# A helical minibinder on a PEP-CTERM protein

The surface this binder covers is mostly a spread of β-strands, where small serine and threonine side chains lie among larger hydrophobic ones. It belongs to a PEP-CTERM protein-sorting domain-containing protein from Phenylobacterium, and the 75-residue binder lays two helices against it. Every structure and binding effect here comes from a computer prediction, not a measurement.

Target sequence: MKKLFVGAALAVSMLAAAPAANAAQYINLTAPAADGSITGMFGDTAVAGGAFSHVFDFVFPTNGAGGATISSILTLGAPSTNINFTSVKLNGVDLDLVSSGNIEFRSLFNLPILAGAQKLEVAGWSGGNGSYSGTLTFGSAVPEPATWAMMIIGFTGAGVAIRANRRKGALATA

Starting binder: DEKERKKKKLKEKLMKELDKAMKKQQKMMEKQMKKQMKKGGDDADKKAMKKAFKAQMKANFENMKKHIEQVVEAA

Predicted starting complex, target first:
Amino acid sequence: MKKLFVGAALAVSMLAAAPAANAAQYINLTAPAADGSITGMFGDTAVAGGAFSHVFDFVFPTNGAGGATISSILTLGAPSTNINFTSVKLNGVDLDLVSSGNIEFRSLFNLPILAGAQKLEVAGWSGGNGSYSGTLTFGSAVPEPATWAMMIIGFTGAGVAIRANRRKGALATA
Amino acid sequence: DEKERKKKKLKEKLMKELDKAMKKQQKMMEKQMKKQMKKGGDDADKKAMKKAFKAQMKANFENMKKHIEQVVEAA
């Protein structure tokens, strides 16, 4: 029975273009270890030439501290492998430039994390066949857990308090 | 033969750059830890931060080494 042509041909044509492009980007996290730590890997194995902007959405299940690294490798004599990062952010916080050269490398350490959705944004320029890879790290070990939770709550609370004051809805039931 | 010699030299060069990058990362992270510890962490907070630091350094080194090997193989 070879009738897969009808559905498969149309779906394969559309999905082959999309899955191949989407399959170049990846993000994988470990299950939490016994101590609550999580490690992840992300990247793009084939970045098309020109400017790019990529977003990786993922979840950390608890409050804690996180970090990220990213690198790209330029092979001498192969300028299409070059990537210049213009912006790399975890939850809106820039990864610091560590070194440049044939390996461009950026890192961020000990960022306070609230449980739930996280966002890693990678923007730059690719020579046509560039690749980048990176790591994510997470642990429940936060240097100042009460302080960073209060900072996050304070930031959200300051904005929400101004809007809640206008709405009054948050206090209506009290 | 000649191709394999070029791959070995490329890998050696990239591994030297990796070592330099890791040393820079270590120095930057140690400065960040020192600043945060001066703000008044206790011993448990300091141990947790050092553990997280070691974990990130290890994960990054292994990932970058894999990436170098992939690039060298494709060269």

Each variant is built on the best design so far and compared with it. Substitutions are always in the binder and are carried forward only if they improve the prediction.

## Ala75→Thr

Problem: Is Ala75→Thr a good idea or a bad idea for binding?

Solution: Neither, really; predicted binding holds steady. Alanine or threonine, the binder's last residue only grazes target Thr75. Elsewhere, binder Gln36 loses its hydrogen bond to target Asn110, at no evident cost.

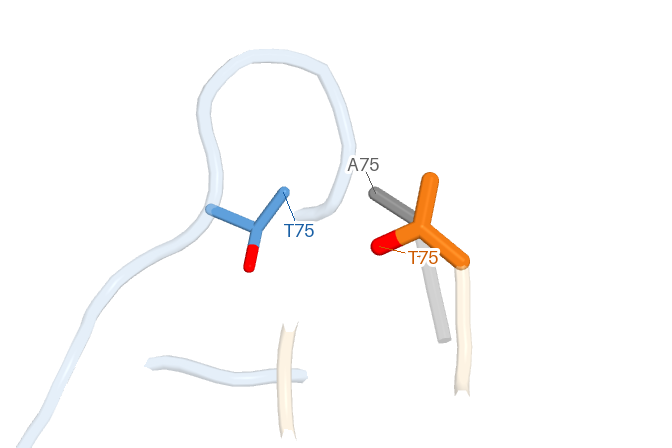
Ala75→Thr beside target Thr75, with the old side chain gray, the new one orange and target residues blue. Throughout, dashed lines are the polar contacts of just the one model drawn; a bond that most other predictions lack is treated as absent in the text.

## Ala59→Leu

Problem: Does the Ala59→Leu variant represent an improvement in binding?

Solution: Yes, a predicted improvement. On helix 2, alanine touches only target Thr135, while leucine also reaches target Thr39. Threonines carry methyl groups, so the longer side chain probably buries more nonpolar surface. Leu59 joins the best design so far.

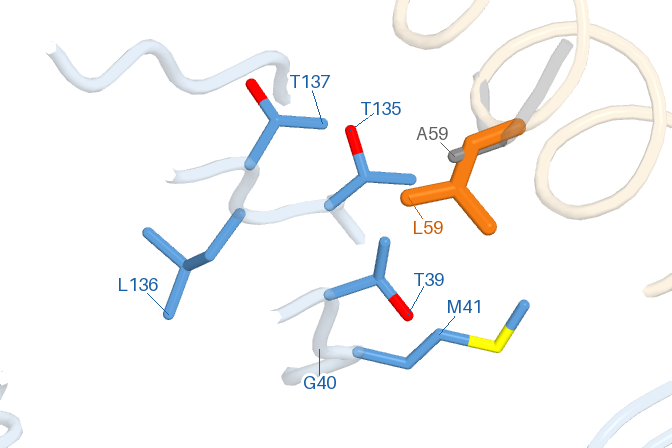
Ala59→Leu with target Thr39, Met41, Thr135 and Thr137.

## Leu10→Tyr + Lys24→Tyr

Problem: How does Leu10→Tyr + Lys24→Tyr affect recognition of the target?

Solution: Predicted recognition suffers. On helix 1, position 10 trades target Thr75 for packing against Leu76 and a hydrogen bond to the Leu74 backbone. Position 24 moves from target Ser99 to Val98. Binder Leu14 and Ala21 gain contacts, while Glu17, Met28 and His67 each lose one. The rings may disturb the wider fit, but neither can be blamed individually.

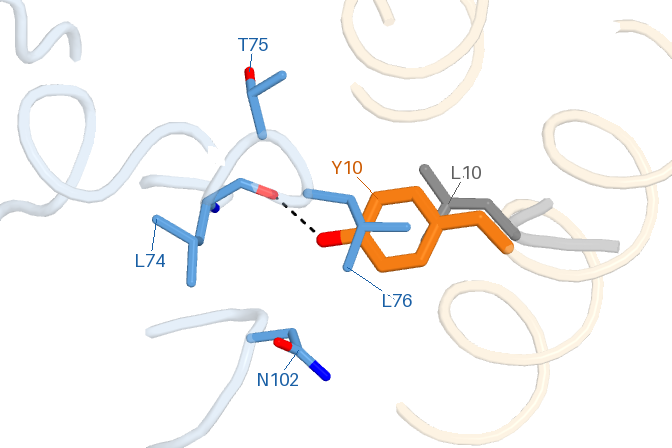
Leu10→Tyr near target Leu74, Thr75 and Leu76, with the old binder laid onto the new pose.

## Leu59→Tyr

Problem: Does Leu59→Tyr make the binder stick better?

Solution: No, modelled binding gets worse. Tyrosine keeps target Thr39 and Thr135 and adds Thr137, but the binder shifts. Its Met49 and Ala52 leave target Phe109, and its Gln36 loses a hydrogen bond to target Asn110. This site seems to have room for more than alanine but less than tyrosine, so Leu59 stays.

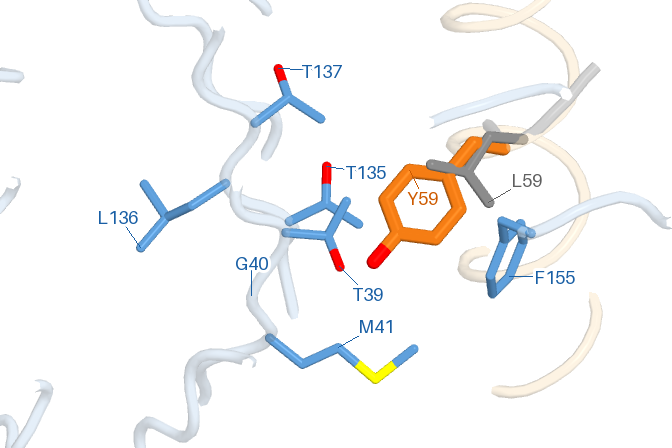
Leu59→Tyr near target Thr39, Thr135 and Thr137, with the old binder laid onto the new pose.

## Gln56→Leu

Problem: Gln56→Leu: good idea or bad idea?

Solution: A bad idea by this prediction, with binding dropping sharply. On helix 2, glutamine rests against target Thr69 and Thr137 and hydrogen-bonds to the Leu108 backbone. Leucine touches target Phe109 and Thr137 but cannot make that bond, and binder Met49 and Ala52 lose their hold on Phe109. The amide probably helps anchor the helix.

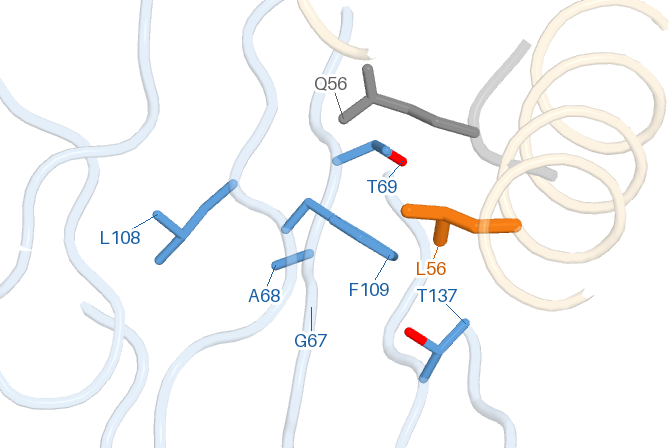
Gln56→Leu with target Thr69, Leu108, Phe109 and Thr137.

## Leu14→Arg

Problem: Is the Leu14→Arg variant an improvement?

Solution: No, it is a large predicted regression. Leucine on helix 1 sits against target Ile73, whereas the arginine variant cannot be placed reliably, leaving no new contacts to interpret. A charged group plausibly makes a poor neighbour for that hydrophobic side chain.

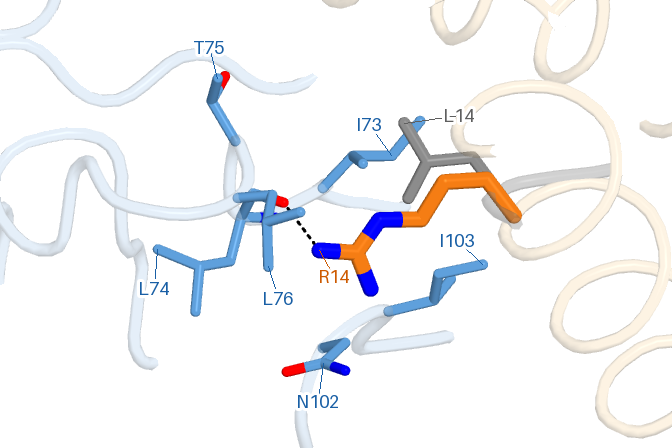
Leu14→Arg with target Ile73, Thr75, Asn102 and Ile103.

## Met28→Leu + Ile68→Tyr

Problem: What does Met28→Leu + Ile68→Tyr do to recognition?

Solution: Computed recognition suffers badly. Beforehand, Met28 on helix 1 meets target Asp96 and Val98, and Ile68 on helix 2 meets target Ile73. Afterwards, the prediction finds no dependable binding arrangement. Tyrosine might crowd Ile73, or leucine might lack methionine's reach; this pair cannot tell us which.

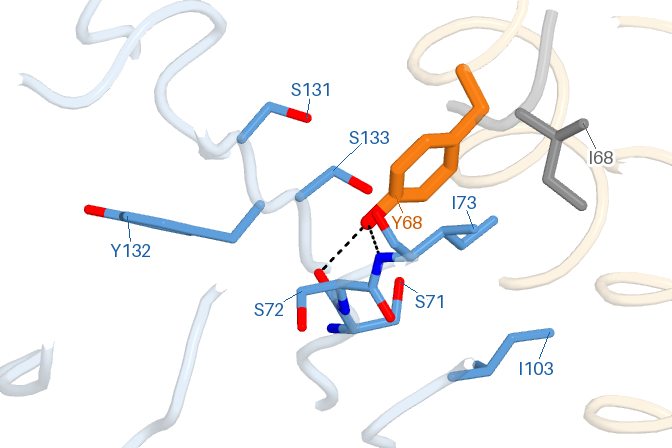
Ile68→Tyr with target Ser71, Ile73, Ile103 and Tyr132.

## Lys51→Ala

Problem: Would Lys51→Ala help the binder stick?

Solution: No, predicted binding stays roughly where it was. Lysine on helix 2 forms a salt bridge with target Asp35, and alanine makes no lasting contact. Water competes for charged groups, which may explain why this bridge counts for little. Lys51 remains.

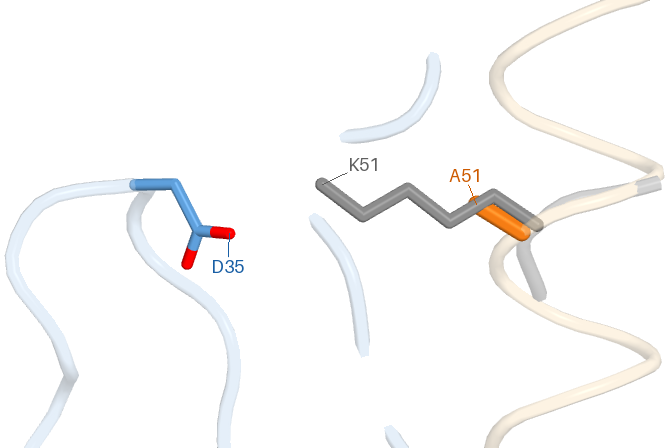
Lys51→Ala beside target Asp35.

## Ala52→Leu

Problem: Is Ala52→Leu a good or a bad idea for binding?

Solution: A good idea in the model, where affinity rises. Alanine on helix 2 touches only target Phe109; leucine adds Ala65, Gly66, Asn110, Thr137 and Phe138. Binder Met33 also gains target Phe109, and binder Met49 gains target Asn110. Leucine appears to fill a space that alanine leaves open, and it is carried forward.

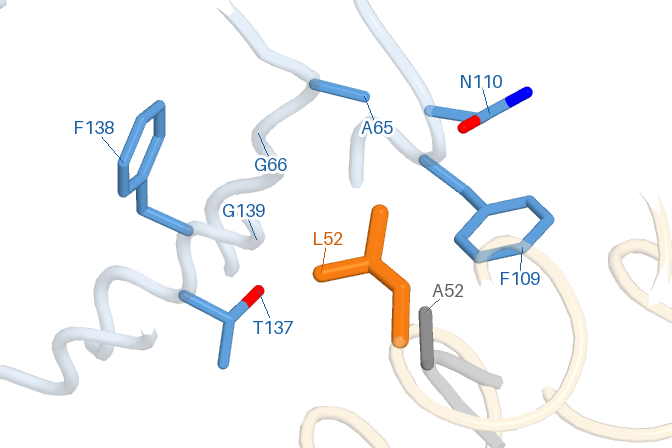
Ala52→Leu with target Ala65, Gly66, Phe109, Asn110, Thr137 and Phe138.

## Asp45→Gly

Problem: Does the Asp45→Gly variant improve binding?

Solution: No, predicted binding is neither better nor worse. This helix 2 position has no consistent contact with the target as either residue, so removing the charge leaves the interface much the same.

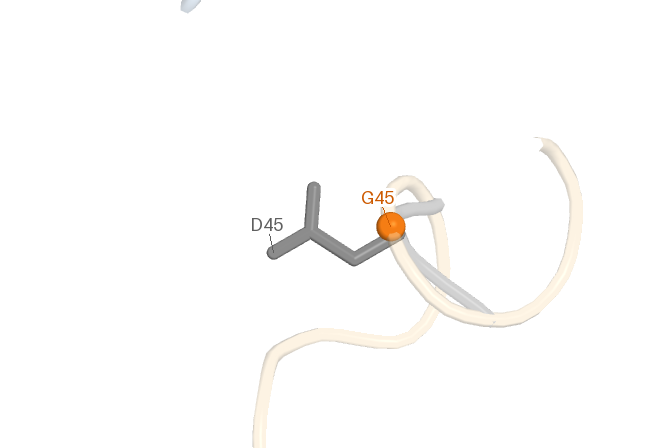
Asp45→Gly, with no target residue close enough to be drawn.

## Leu14→Asp

Problem: How well is the target recognised after Leu14→Asp?

Solution: Less well, according to the prediction. Aspartate gives up target Ile73 and merely brushes Thr75. Binder Glu17 loses its packing and backbone hydrogen bond with target Asn102, and new contacts from binder Leu10, Met64 and Val71 do not compensate. With both charges faring poorly, position 14 seems to need a nonpolar side chain.

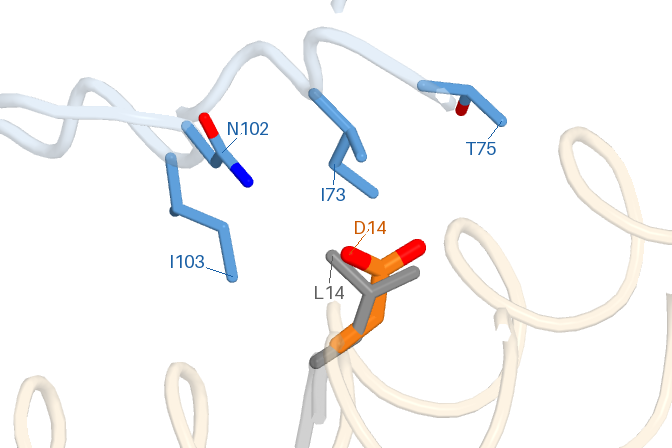
Leu14→Asp with target Ile73, Thr75, Asn102 and Ile103.

## Lys24→Met + His67→Leu

Problem: Does Lys24→Met + His67→Leu make the binder hold on better?

Solution: No, binding is expected to weaken. Position 24 touches target Val98 either way. On helix 2, His67 packs against target Ile73, Ser131, Tyr132 and Ser133 and hydrogen-bonds to both serines; leucine only packs, against Ser71, Ser72 and Ile73. Binder Met64 loses target Ser71, while binder Leu59 gains target Met41. The missing hydrogen bonds are a likely cause, though the pair does not isolate them.

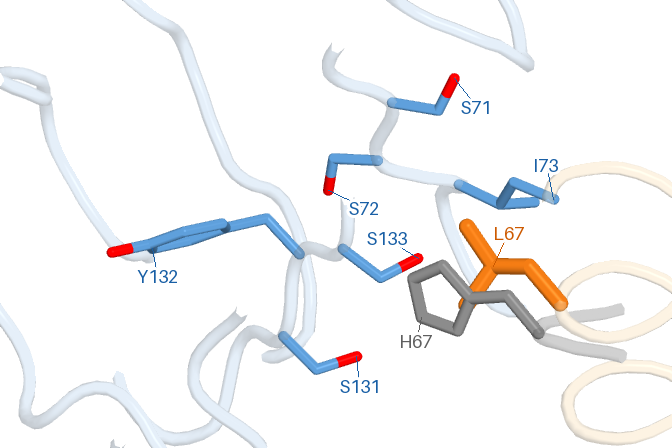
His67→Leu with target Ser71, Ile73, Ser131, Tyr132 and Ser133.

## Ala21→Ile + Gly41→Met

Problem: Ala21→Ile + Gly41→Met: good idea or bad idea?

Solution: Good, as predicted affinity rises. On helix 1, Ala21 hardly reaches target Val98, Ser99 and Phe105, whereas isoleucine settles against Ser99, Ile103 and Phe105. Binder Leu14 and Met64 also gain target Ile103. Binder position 41, in a loop, makes no persistent contact before or after. Tighter hydrophobic packing is the likelier explanation, but neither substitution is tested alone. Both are carried forward.

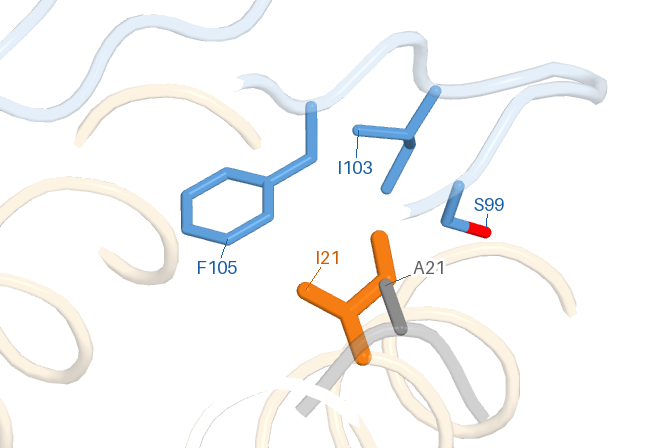
Ala21→Ile with target Ser99, Ile103 and Phe105.

## His67→Ile

Problem: Does the His67→Ile variant represent an improvement?

Solution: No, a computed regression. Isoleucine keeps target Ile73 but loses the packing against Tyr132 and Ser133 and the hydrogen bonds to Ser131 and Ser133. Binder Lys24 gains target Val98, and binder Leu10 loses target Thr75. This single substitution suggests that histidine's polar ring matters in its own right.

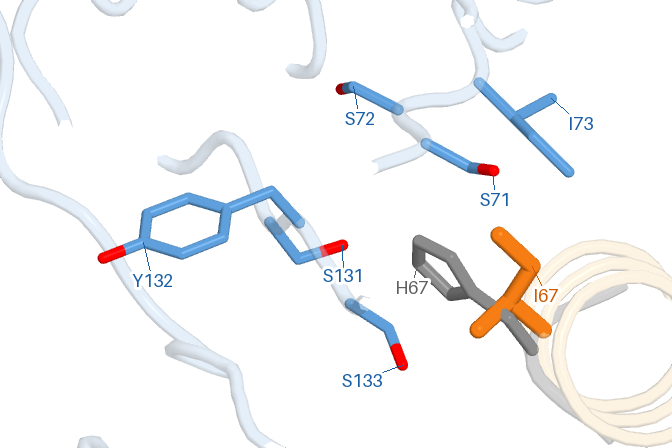
His67→Ile with target Ile73, Ser131, Tyr132 and Ser133.

## His67→Val

Problem: What is the effect of His67→Val on recognition?

Solution: Modelled recognition suffers. Valine also retains only target Ile73, and binder Leu10 again leaves target Thr75. Leucine, isoleucine and valine differ in size or branching, yet none can hydrogen-bond to the target's serines, which probably explains their shared result.

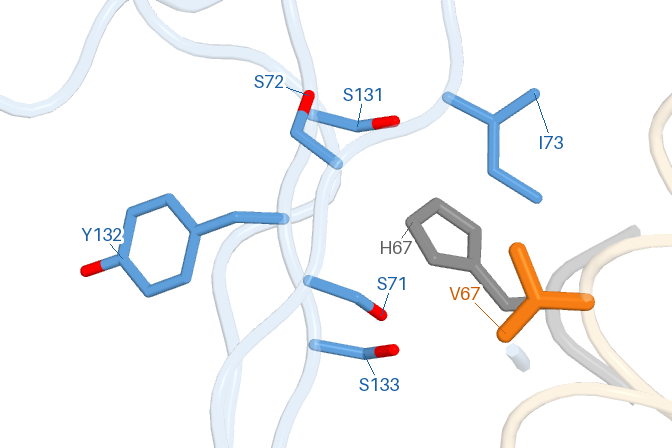
His67→Val with target Ile73, Ser131, Tyr132 and Ser133.

## Phe53→Trp + Lys54→Glu

Problem: Will Phe53→Trp + Lys54→Glu make the binder stick better?

Solution: No, it worsens predicted binding. On helix 2, Phe53 lies against target Phe109, but tryptophan finds no stable partner. Position 54 has no regular target contact as either residue. Losing the aromatic pairing may be the cause, although the charge reversal cannot be excluded.

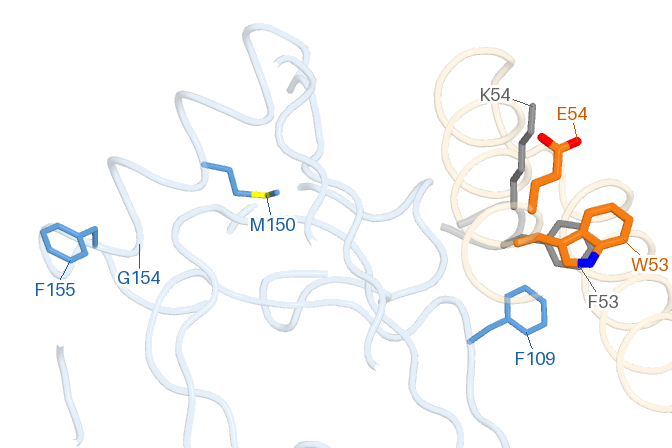
Phe53→Trp + Lys54→Glu with target Phe109, Met150, Gly154 and Phe155.

## The resulting design

The best design overall carries Ala21→Ile + Gly41→Met + Ala52→Leu + Ala59→Leu. It is predicted to bind far better than the starting design, with a confidently modelled interface.

Final binder: DEKERKKKKLKEKLMKELDKIMKKQQKMMEKQMKKQMKKGMDDADKKAMKKLFKAQMKLNFENMKKHIEQVVEAA

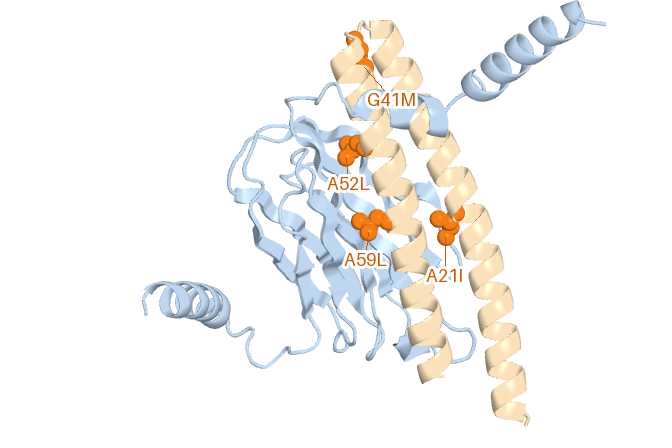
The whole final complex, with the target pale blue, the binder pale orange and side chains that differ from the start shown as orange spheres.

## What this target wants

The predictions favor medium-sized hydrophobic side chains where alanine leaves room: binder Leu52 beside target Phe109, and binder Leu59 over target Thr39 and Thr135. Binder Ile21 against target Ile103 and Phe105 probably belongs with them. They also favor keeping binder Leu14 on target Ile73 and, less certainly, binder Ile68 on Ile73 and Phe53 on target Phe109.

Two binder positions appear to need hydrogen-bonding side chains: Gln56 for the target's Leu108 backbone, and His67 for its Ser131 and Ser133. Binder Glu17, Asn60 and Asn63 also form modelled hydrogen bonds, but are untested. Binder positions 45, 51 and 75 seem to contribute little.

The predictions argue against charge at binder position 14, aliphatic replacements at 56 or 67, and a ring as large as tyrosine at 59. They favor filling gaps without displacing the helices or giving up those polar anchors.